# Substitutions in a minibinder against AvrRps4

The target is the type III effector AvrRps4 from the Pseudomonas syringae group.

Target sequence: MRQEIEDKQLMVNNLTDELQDAIDEANPAEIANTSQQLRHARADLADLQRRFAVLRNEDRRINQ

Starting binder sequence: SLTQAEKVEKLRLMLRERVKQFRADVEAAETLDEAEELFAEVERDAQALLANSGIVPPAAPEAEELVSASVEIAQDYFENRKQAILEAMQ

Predicted starting complex, target first:
Amino acid sequence: MRQEIEDKQLMVNNLTDELQDAIDEANPAEIANTSQQLRHARADLADLQRRFAVLRNEDRRINQ
Amino acid sequence: SLTQAEKVEKLRLMLRERVKQFRADVEAAETLDEAEELFAEVERDAQALLANSGIVPPAAPEAEELVSASVEIAQDYFENRKQAILEAMQ
Repeated sequence: MRQEIEDKQLMVNNLTDELQDAIDEANPAEIANTSQQLRHARADLADLQRRFAVLRNEDRRINQ
Repeated sequence: SLTQAEKVEKLRLMLRERVKQFRADVEAAETLDEAEELFAEVERDAQALLANSGIVPPAAPEAEELVSASVEIAQDYFENRKQAILEAMQ
């Protein structure tokens, strides 16, 4: 779970750099495509983080 | 007078400069409230840049995509700084 979060965070960071490059190049098709990929990757990251928090809370409750 | 394409190019450059300034500002923020305030400000400024641009259809969708993409980049800078602040509080 933690490794998946770290991998997705790296992907989000890389897509952010790519989106900045697409904007700097004034490439509308690449802006739209990279922006869509970034939104998807950010949603995946948020889902992983939420699921990790749920698992952490269940672990604490059970092990008290 | 500027063509629609020239107005879109001007908007692109103004958004880039505004997001660059936001990145510097948010990386210096020491509290969550400060970072949140800075992000709300860049969102408002990006919309104001669009509103004051003079861009009209059919160029308007391209301009709106530039604003959306610029705010998404700012959001990632903002989220990274929030995480750094939260980690420092531990």

All structures and binding outcomes here are computed predictions, not measurements.

1. Q: The binder's Glu72 hydrogen-bonds to target Ser35, packs and forms a salt bridge with Arg39, and bonds to Arg42 through its own backbone. Is changing glutamate 72 to aspartate likely to reinforce the interaction? A: No, it is predicted to stay as it is. Asp72 loses the packing but keeps the polar contacts, and binder Ser68 gains a hydrogen bond to Arg39, so a shorter acid seems sufficient. The starting design remains the running best.

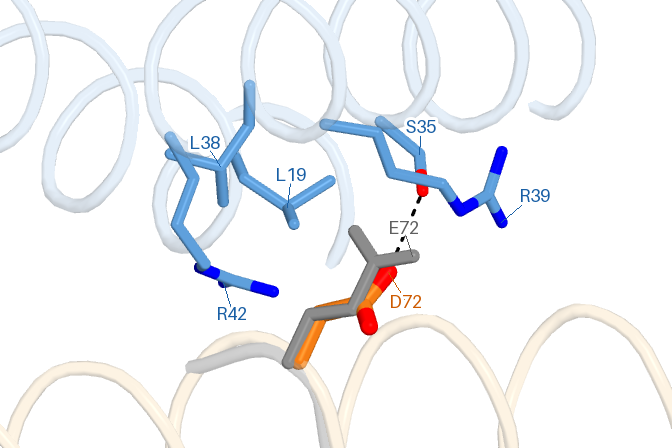
Glutamate 72 to aspartate, with the old side chain gray, the new one orange, and target residues including Ser35, Arg39 and Arg42 blue. Each close-up shows one of several predicted models, with close polar atoms joined by dashes; a bond that most other predictions lack is treated as absent in the text.

2. Q: Binder Asp76 rests against target Thr16 and hydrogen-bonds to it. What's the predicted binding outcome of aspartate 76 to leucine? A: A large reduction. The mutant cannot be placed reliably on the target. Leucine is close to aspartate in size but its side chain cannot hydrogen-bond, which suggests that this spot needs a polar group.

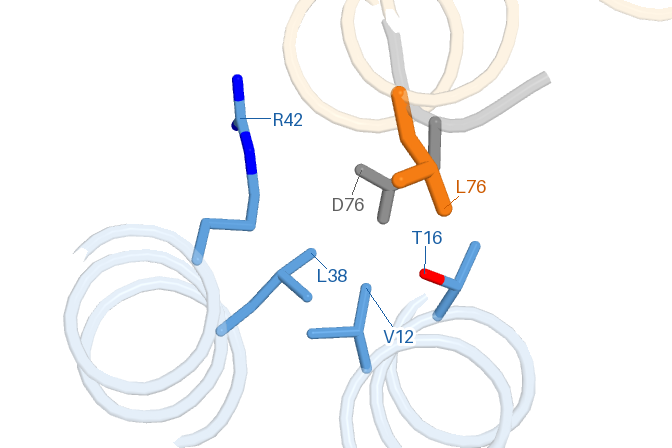
Aspartate 76 to leucine, beside target Val12, Thr16, Leu38 and Arg42.

3. Q: Binder Arg16 forms a salt bridge with target Asp24, while Glu72 engages target Ser35, Arg39 and Arg42. With arginine 16 to tyrosine and glutamate 72 to lysine, does predicted binding match, exceed or fall short of the running best? A: It falls far short, and no dependable binding arrangement emerges. Both salt bridges are forfeited, and lysine would bring positive charge near the target's arginines, but this mutant cannot separate the two effects.

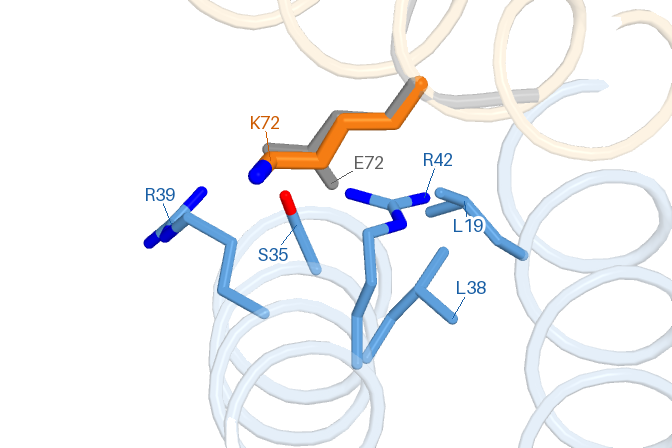
Glutamate 72 to lysine, overlaid on the earlier design's pose near target Ser35, Arg39 and Arg42.

4. Q: Does arginine 16 to tyrosine alone, which removes the binder's salt bridge to target Asp24, improve or worsen predicted binding? A: It worsens it greatly, again leaving the complex uncertain. A bulky, rigid ring may fit poorly here. Since tyrosine is so damaging by itself, the previous mutant says little about Lys72.

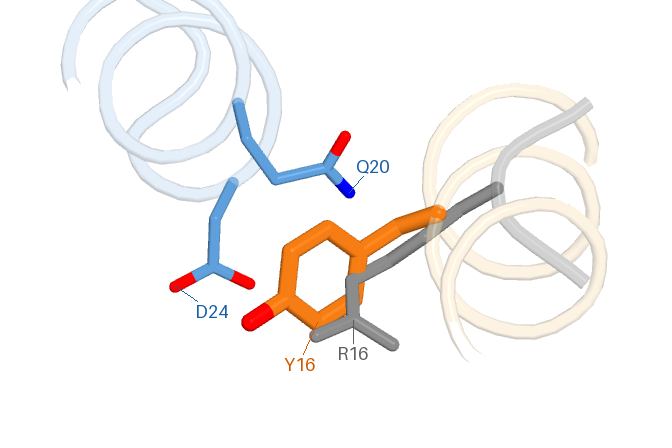
Arginine 16 to tyrosine, beside target Gln20 and Asp24.

5. Q: Binder Leu66 only grazes target Ile23 and Ile31. Is leucine 66 to isoleucine expected to make a better binder? A: No, it's much the same. Ile66 brushes those residues just as lightly, which probably explains the tolerance. Elsewhere, binder Gln83 gains contact with target Gln49, while binder Arg12, Glu72 and Asp76 each lose some contact. Leucine stays.

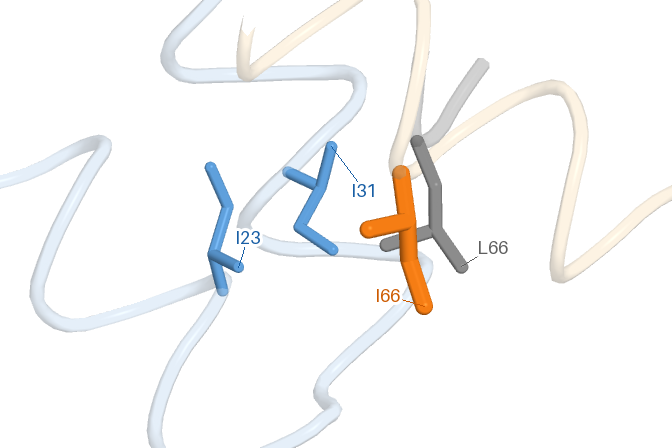
Leucine 66 to isoleucine, beside target Ile23 and Ile31.

6. Q: Binder Glu9 has no lasting contact with the target, whereas Glu72 meets target Ser35, Arg39 and Arg42. Does combining glutamate 9 to leucine with glutamate 72 to tryptophan lose or gain affinity? A: It loses a great deal of predicted affinity, and yields no trustworthy complex. The large tryptophan ring may crowd the target helix, although a contribution from Leu9 cannot be excluded.

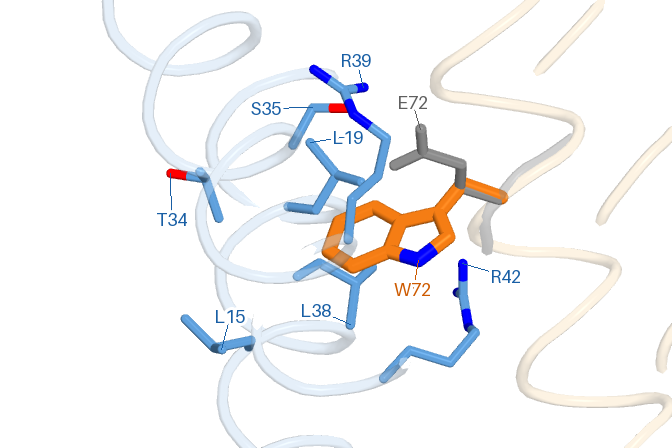
Glutamate 72 to tryptophan, overlaid on the earlier design's pose near target Leu19, Ser35, Leu38, Arg39 and Arg42.

7. Q: Binder Asn80 sits just within reach of target Gln9 and Asn13. Is asparagine 80 to aspartate likely to reinforce the interaction? A: No, it is predicted to undermine it, and the binder's placement becomes uncertain. Aspartate keeps the shape but adds a charge and gives up the amide's ability to donate hydrogen bonds. Either could matter here.

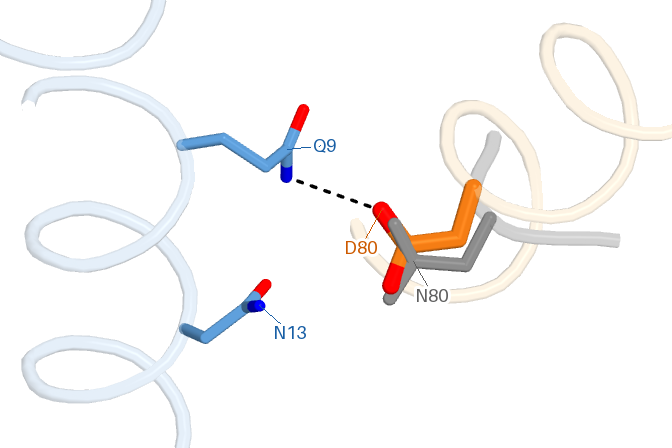
Asparagine 80 to aspartate, beside target Gln9 and Asn13.

8. Q: Binder Arg16 pairs with the negative charge of target Asp24. What's the predicted binding outcome of arginine 16 to isoleucine? A: A large improvement, making this the new running best. Ile16 gives up the salt bridge and packs against target Ile23. A compact side chain covering that hydrophobic surface is plausibly worth more than a flexible ion pair competing with water.

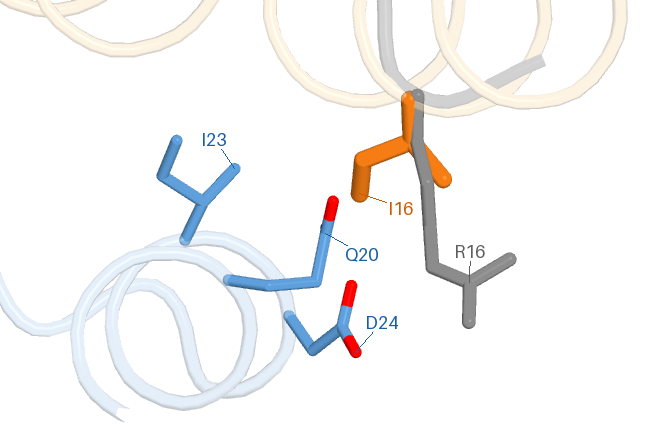
Arginine 16 to isoleucine, beside target Gln20, Ile23 and Asp24.

9. Q: Binder Arg12 hydrogen-bonds to the backbone of target Ile23 and Asp24, and lies against Ile23 and Ala26. Does arginine 12 to lysine retain, exceed or fall short of the running best's modelled binding? A: It falls far short, with no convincing bound arrangement. The charge is preserved, so the likely loss is arginine's broad guanidinium group, which is well shaped to span backbone oxygens at the end of a helix.

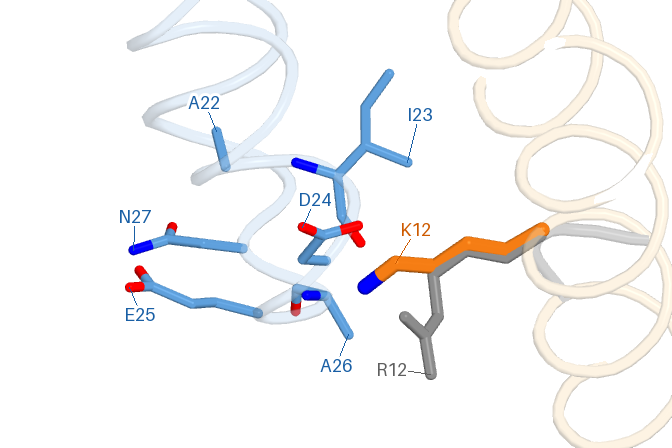
Arginine 12 to lysine, overlaid on the earlier design's pose near target Ile23, Asp24 and Ala26.

10. Q: Binder Glu62 skims target Pro28, and Glu65 leans on target Ala32. Do glutamate 62 to tyrosine and glutamate 65 to leucine together improve or worsen predicted binding? A: They improve it, and both join the running best. Tyr62 packs against target Pro28 and Ile31, and Leu65 against Ile31 and Ala32. This nonpolar patch probably suits them better than it suits two acids, though neither substitution can take the credit alone.

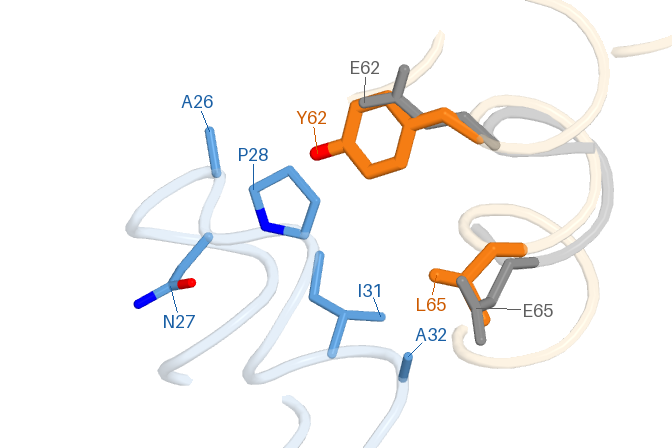
Glutamate 62 to tyrosine and glutamate 65 to leucine, beside target Pro28, Ile31 and Ala32.

11. Q: Binder Glu72 now holds target Arg42 through a salt bridge and a backbone hydrogen bond. Is glutamate 72 to aspartate expected to make a better binder in this setting? A: No, it's about the same. Asp72 keeps those links and adds a hydrogen bond to target Ser35 and a salt bridge to Arg39. The extra contacts bring no evident benefit, and glutamate stays.

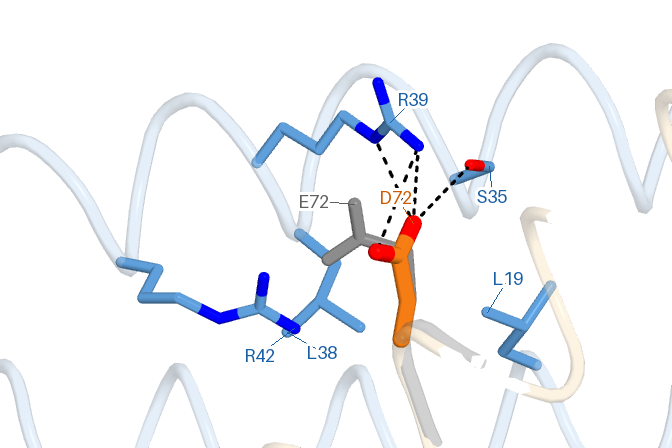
Glutamate 72 to aspartate, beside target Ser35, Arg39 and Arg42.

12. Q: Binder Gln75 lies against target Arg42. Does glutamine 75 to glutamate lose or gain affinity? A: Neither is predicted, so glutamine stays. Glu75 keeps the packing and forms a salt bridge with Arg42, while binder Glu72 loses its own bridge there and bonds to target Ser35. The arginine appears simply to trade partners.

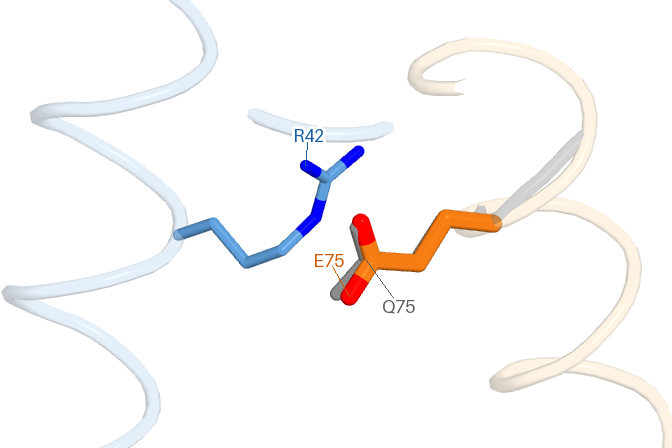
Glutamine 75 to glutamate, beside target Arg42.

13. Q: Binder Ala69 nestles against target Leu19, and Asp76 touches and hydrogen-bonds to target Thr16. Are alanine 69 to phenylalanine and aspartate 76 to threonine likely to reinforce the interaction? A: No, they are predicted to undermine it badly. Phe69 reaches target Leu19, Ile31 and Ser35, and Thr76 keeps Thr16 while bonding to Arg42. Despite some gains elsewhere, binder Tyr62 and Leu65 both lose target Ile31, and Leu65 also loses Ala32. The ring may wedge that patch apart, but this pair alone cannot establish it.

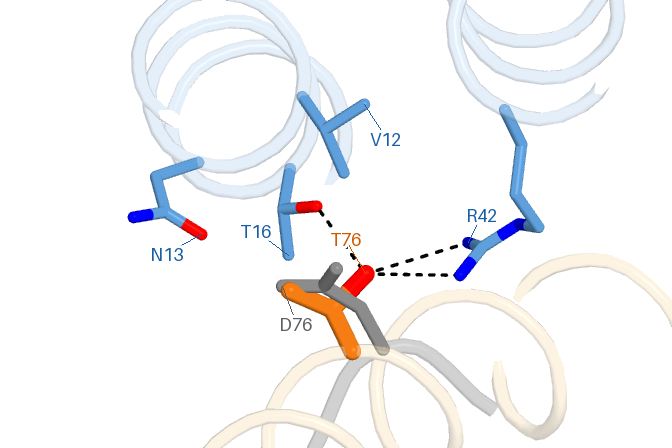
Aspartate 76 to threonine, beside target Val12, Asn13, Thr16 and Arg42.

14. Q: Binder Ile16 sits against target Ile23. What's the predicted binding outcome of returning isoleucine 16 to arginine? A: A reduction. Arg16 touches target Gln20 and regains its salt bridge with Asp24. Binder Arg12 also pairs with Asp24, giving up its bonds to the target backbone and its contact with Ala26. The ion pairs apparently fail to repay what is lost.

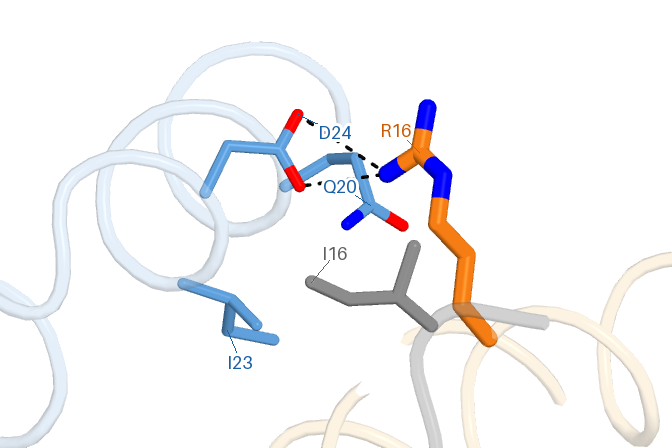
Isoleucine 16 to arginine, beside target Gln20, Ile23 and Asp24.

15. Q: Does isoleucine 16 to histidine, replacing the same binder contact with target Ile23, improve or worsen predicted binding? A: It worsens it. His16 makes only glancing contact with target Gln20, and binder Arg12 again leaves the target backbone for a salt bridge with Asp24. As with tyrosine, a ring seems a poor fit, here surrendering the packing with little in return.

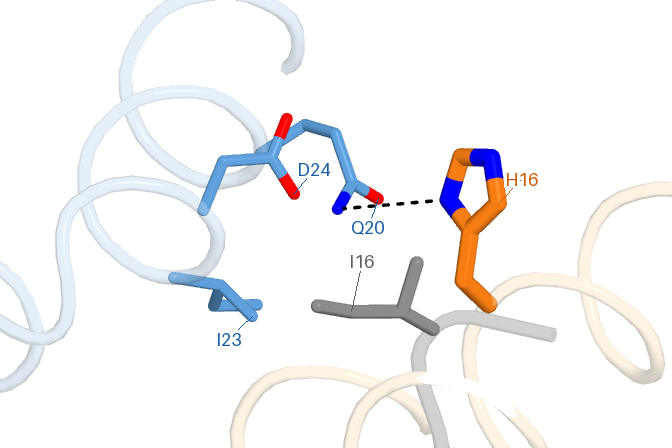
Isoleucine 16 to histidine, beside target Gln20, Ile23 and Asp24.

16. Q: Binder Asp76 still touches and hydrogen-bonds to target Thr16. Is aspartate 76 to threonine, on its own, expected to make a better binder? A: Yes, and it becomes the running best. Thr76 preserves the Thr16 contacts and adds a hydrogen bond to target Arg42. Its hydroxyl likely supplies the polarity that leucine lacks. This also points to Phe69 as the source of trouble in mutant 13.

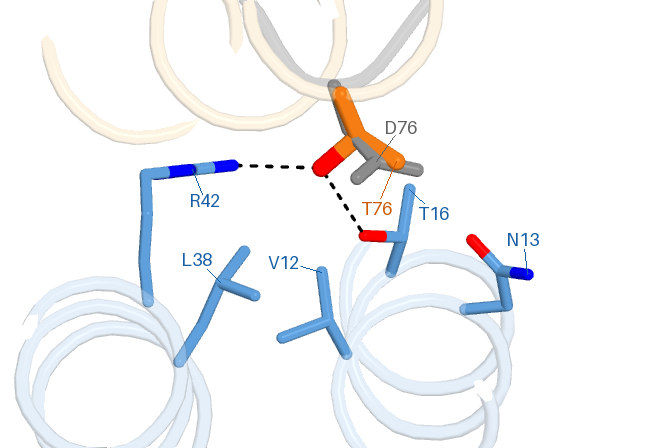
Aspartate 76 to threonine, beside target Val12, Thr16, Leu38 and Arg42.

17. Q: Binder Tyr62 covers target Pro28 and Ile31, while Glu72 now packs and pairs with target Arg39 and bonds through its backbone to Arg42. With tyrosine 62 to valine and glutamate 72 to leucine, does predicted binding match, exceed or fall short of the running best? A: It roughly matches it, and neither is adopted. Val62 makes no steady contact, while Leu72 lies against target Ser35 and Arg39 and keeps the backbone bond. Binder Leu65 reaches Pro28 and binder Gln75 bonds to Arg42, perhaps compensating. Neither the ring nor the charge looks essential, though opposing effects could be cancelling.

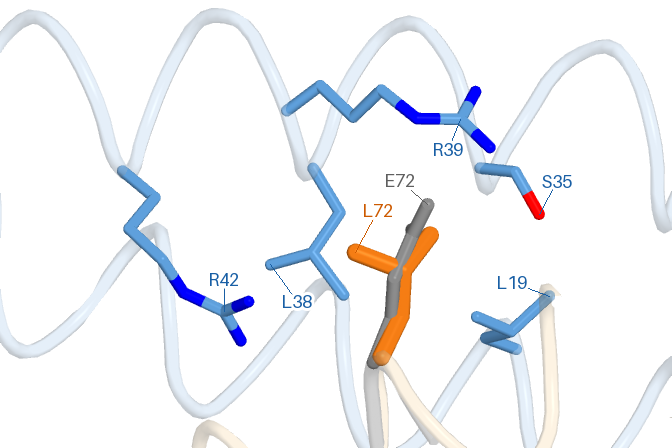
Glutamate 72 to leucine, beside target Ser35, Arg39 and Arg42.

18. Q: Binder Ile16 contacts target Ile23, and Asn80 now hydrogen-bonds to target Gln9 and Asn13. Does pairing isoleucine 16 to asparagine with asparagine 80 to glutamine lose or gain affinity? A: No clear gain or loss is predicted, so the running best stands. Asn16 hydrogen-bonds to target Gln20 and Asp24, and Gln80 keeps only Asn13. Binder Arg12 shifts as in mutants 14 and 15, so that shift alone is unlikely to explain their decline. A small residue's hydrogen bonds may substitute for packing, though the two substitutions are not separated.

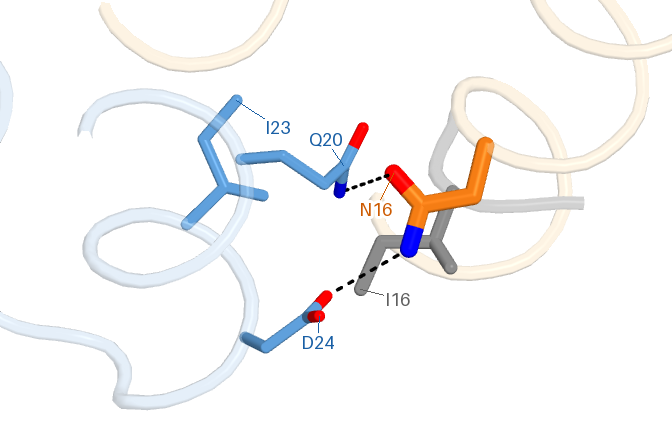
Isoleucine 16 to asparagine, beside target Gln20, Ile23 and Asp24.

The best design overall is mutant 16, predicted to bind far better than the start. It carries arginine 16 to isoleucine, glutamate 62 to tyrosine, glutamate 65 to leucine and aspartate 76 to threonine.

Final binder sequence: SLTQAEKVEKLRLMLIERVKQFRADVEAAETLDEAEELFAEVERDAQALLANSGIVPPAAPYAELLVSASVEIAQTYFENRKQAILEAMQ

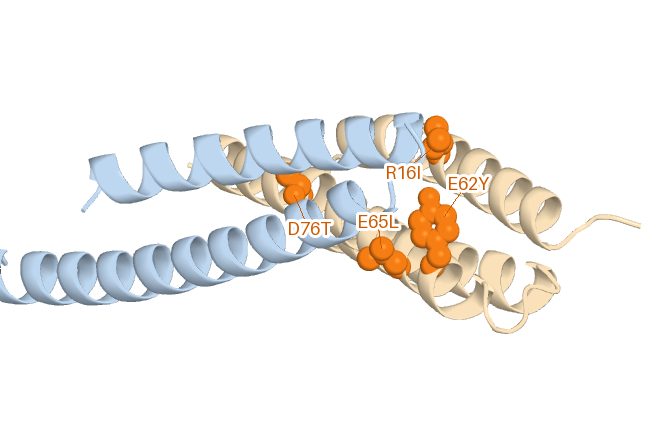
The final complex, with the target pale blue, the binder pale orange, and side chains that differ from the start as orange spheres.

On the binder's first helix, the predictions favor arginine at 12, facing the backbone of target Ile23 and Asp24, and a compact residue at 16, with isoleucine the best supported. On the third helix, they favor hydrophobic side chains at 62 and 65, taken together, against target Pro28, Ile31 and Ala32. A small Ala69 fits against target Leu19, alongside binder Ile73, which packs against target Thr16, Leu19 and Gln20 but is never varied.

Further along, the preference turns polar: threonine at 76 for target Thr16 and Arg42, and a neutral amide at 80 for target Gln9 and Asn13. Binder positions 66, 72 and 75 tolerate modest changes, and adding or moving salt bridges to the target's arginines brings no predicted gain. The predictions argue against lysine at 12, arginine or a ring at 16, leucine at 76 and aspartate at 80. Phenylalanine at 69 is probably best avoided too, as is, less certainly, tryptophan at 72.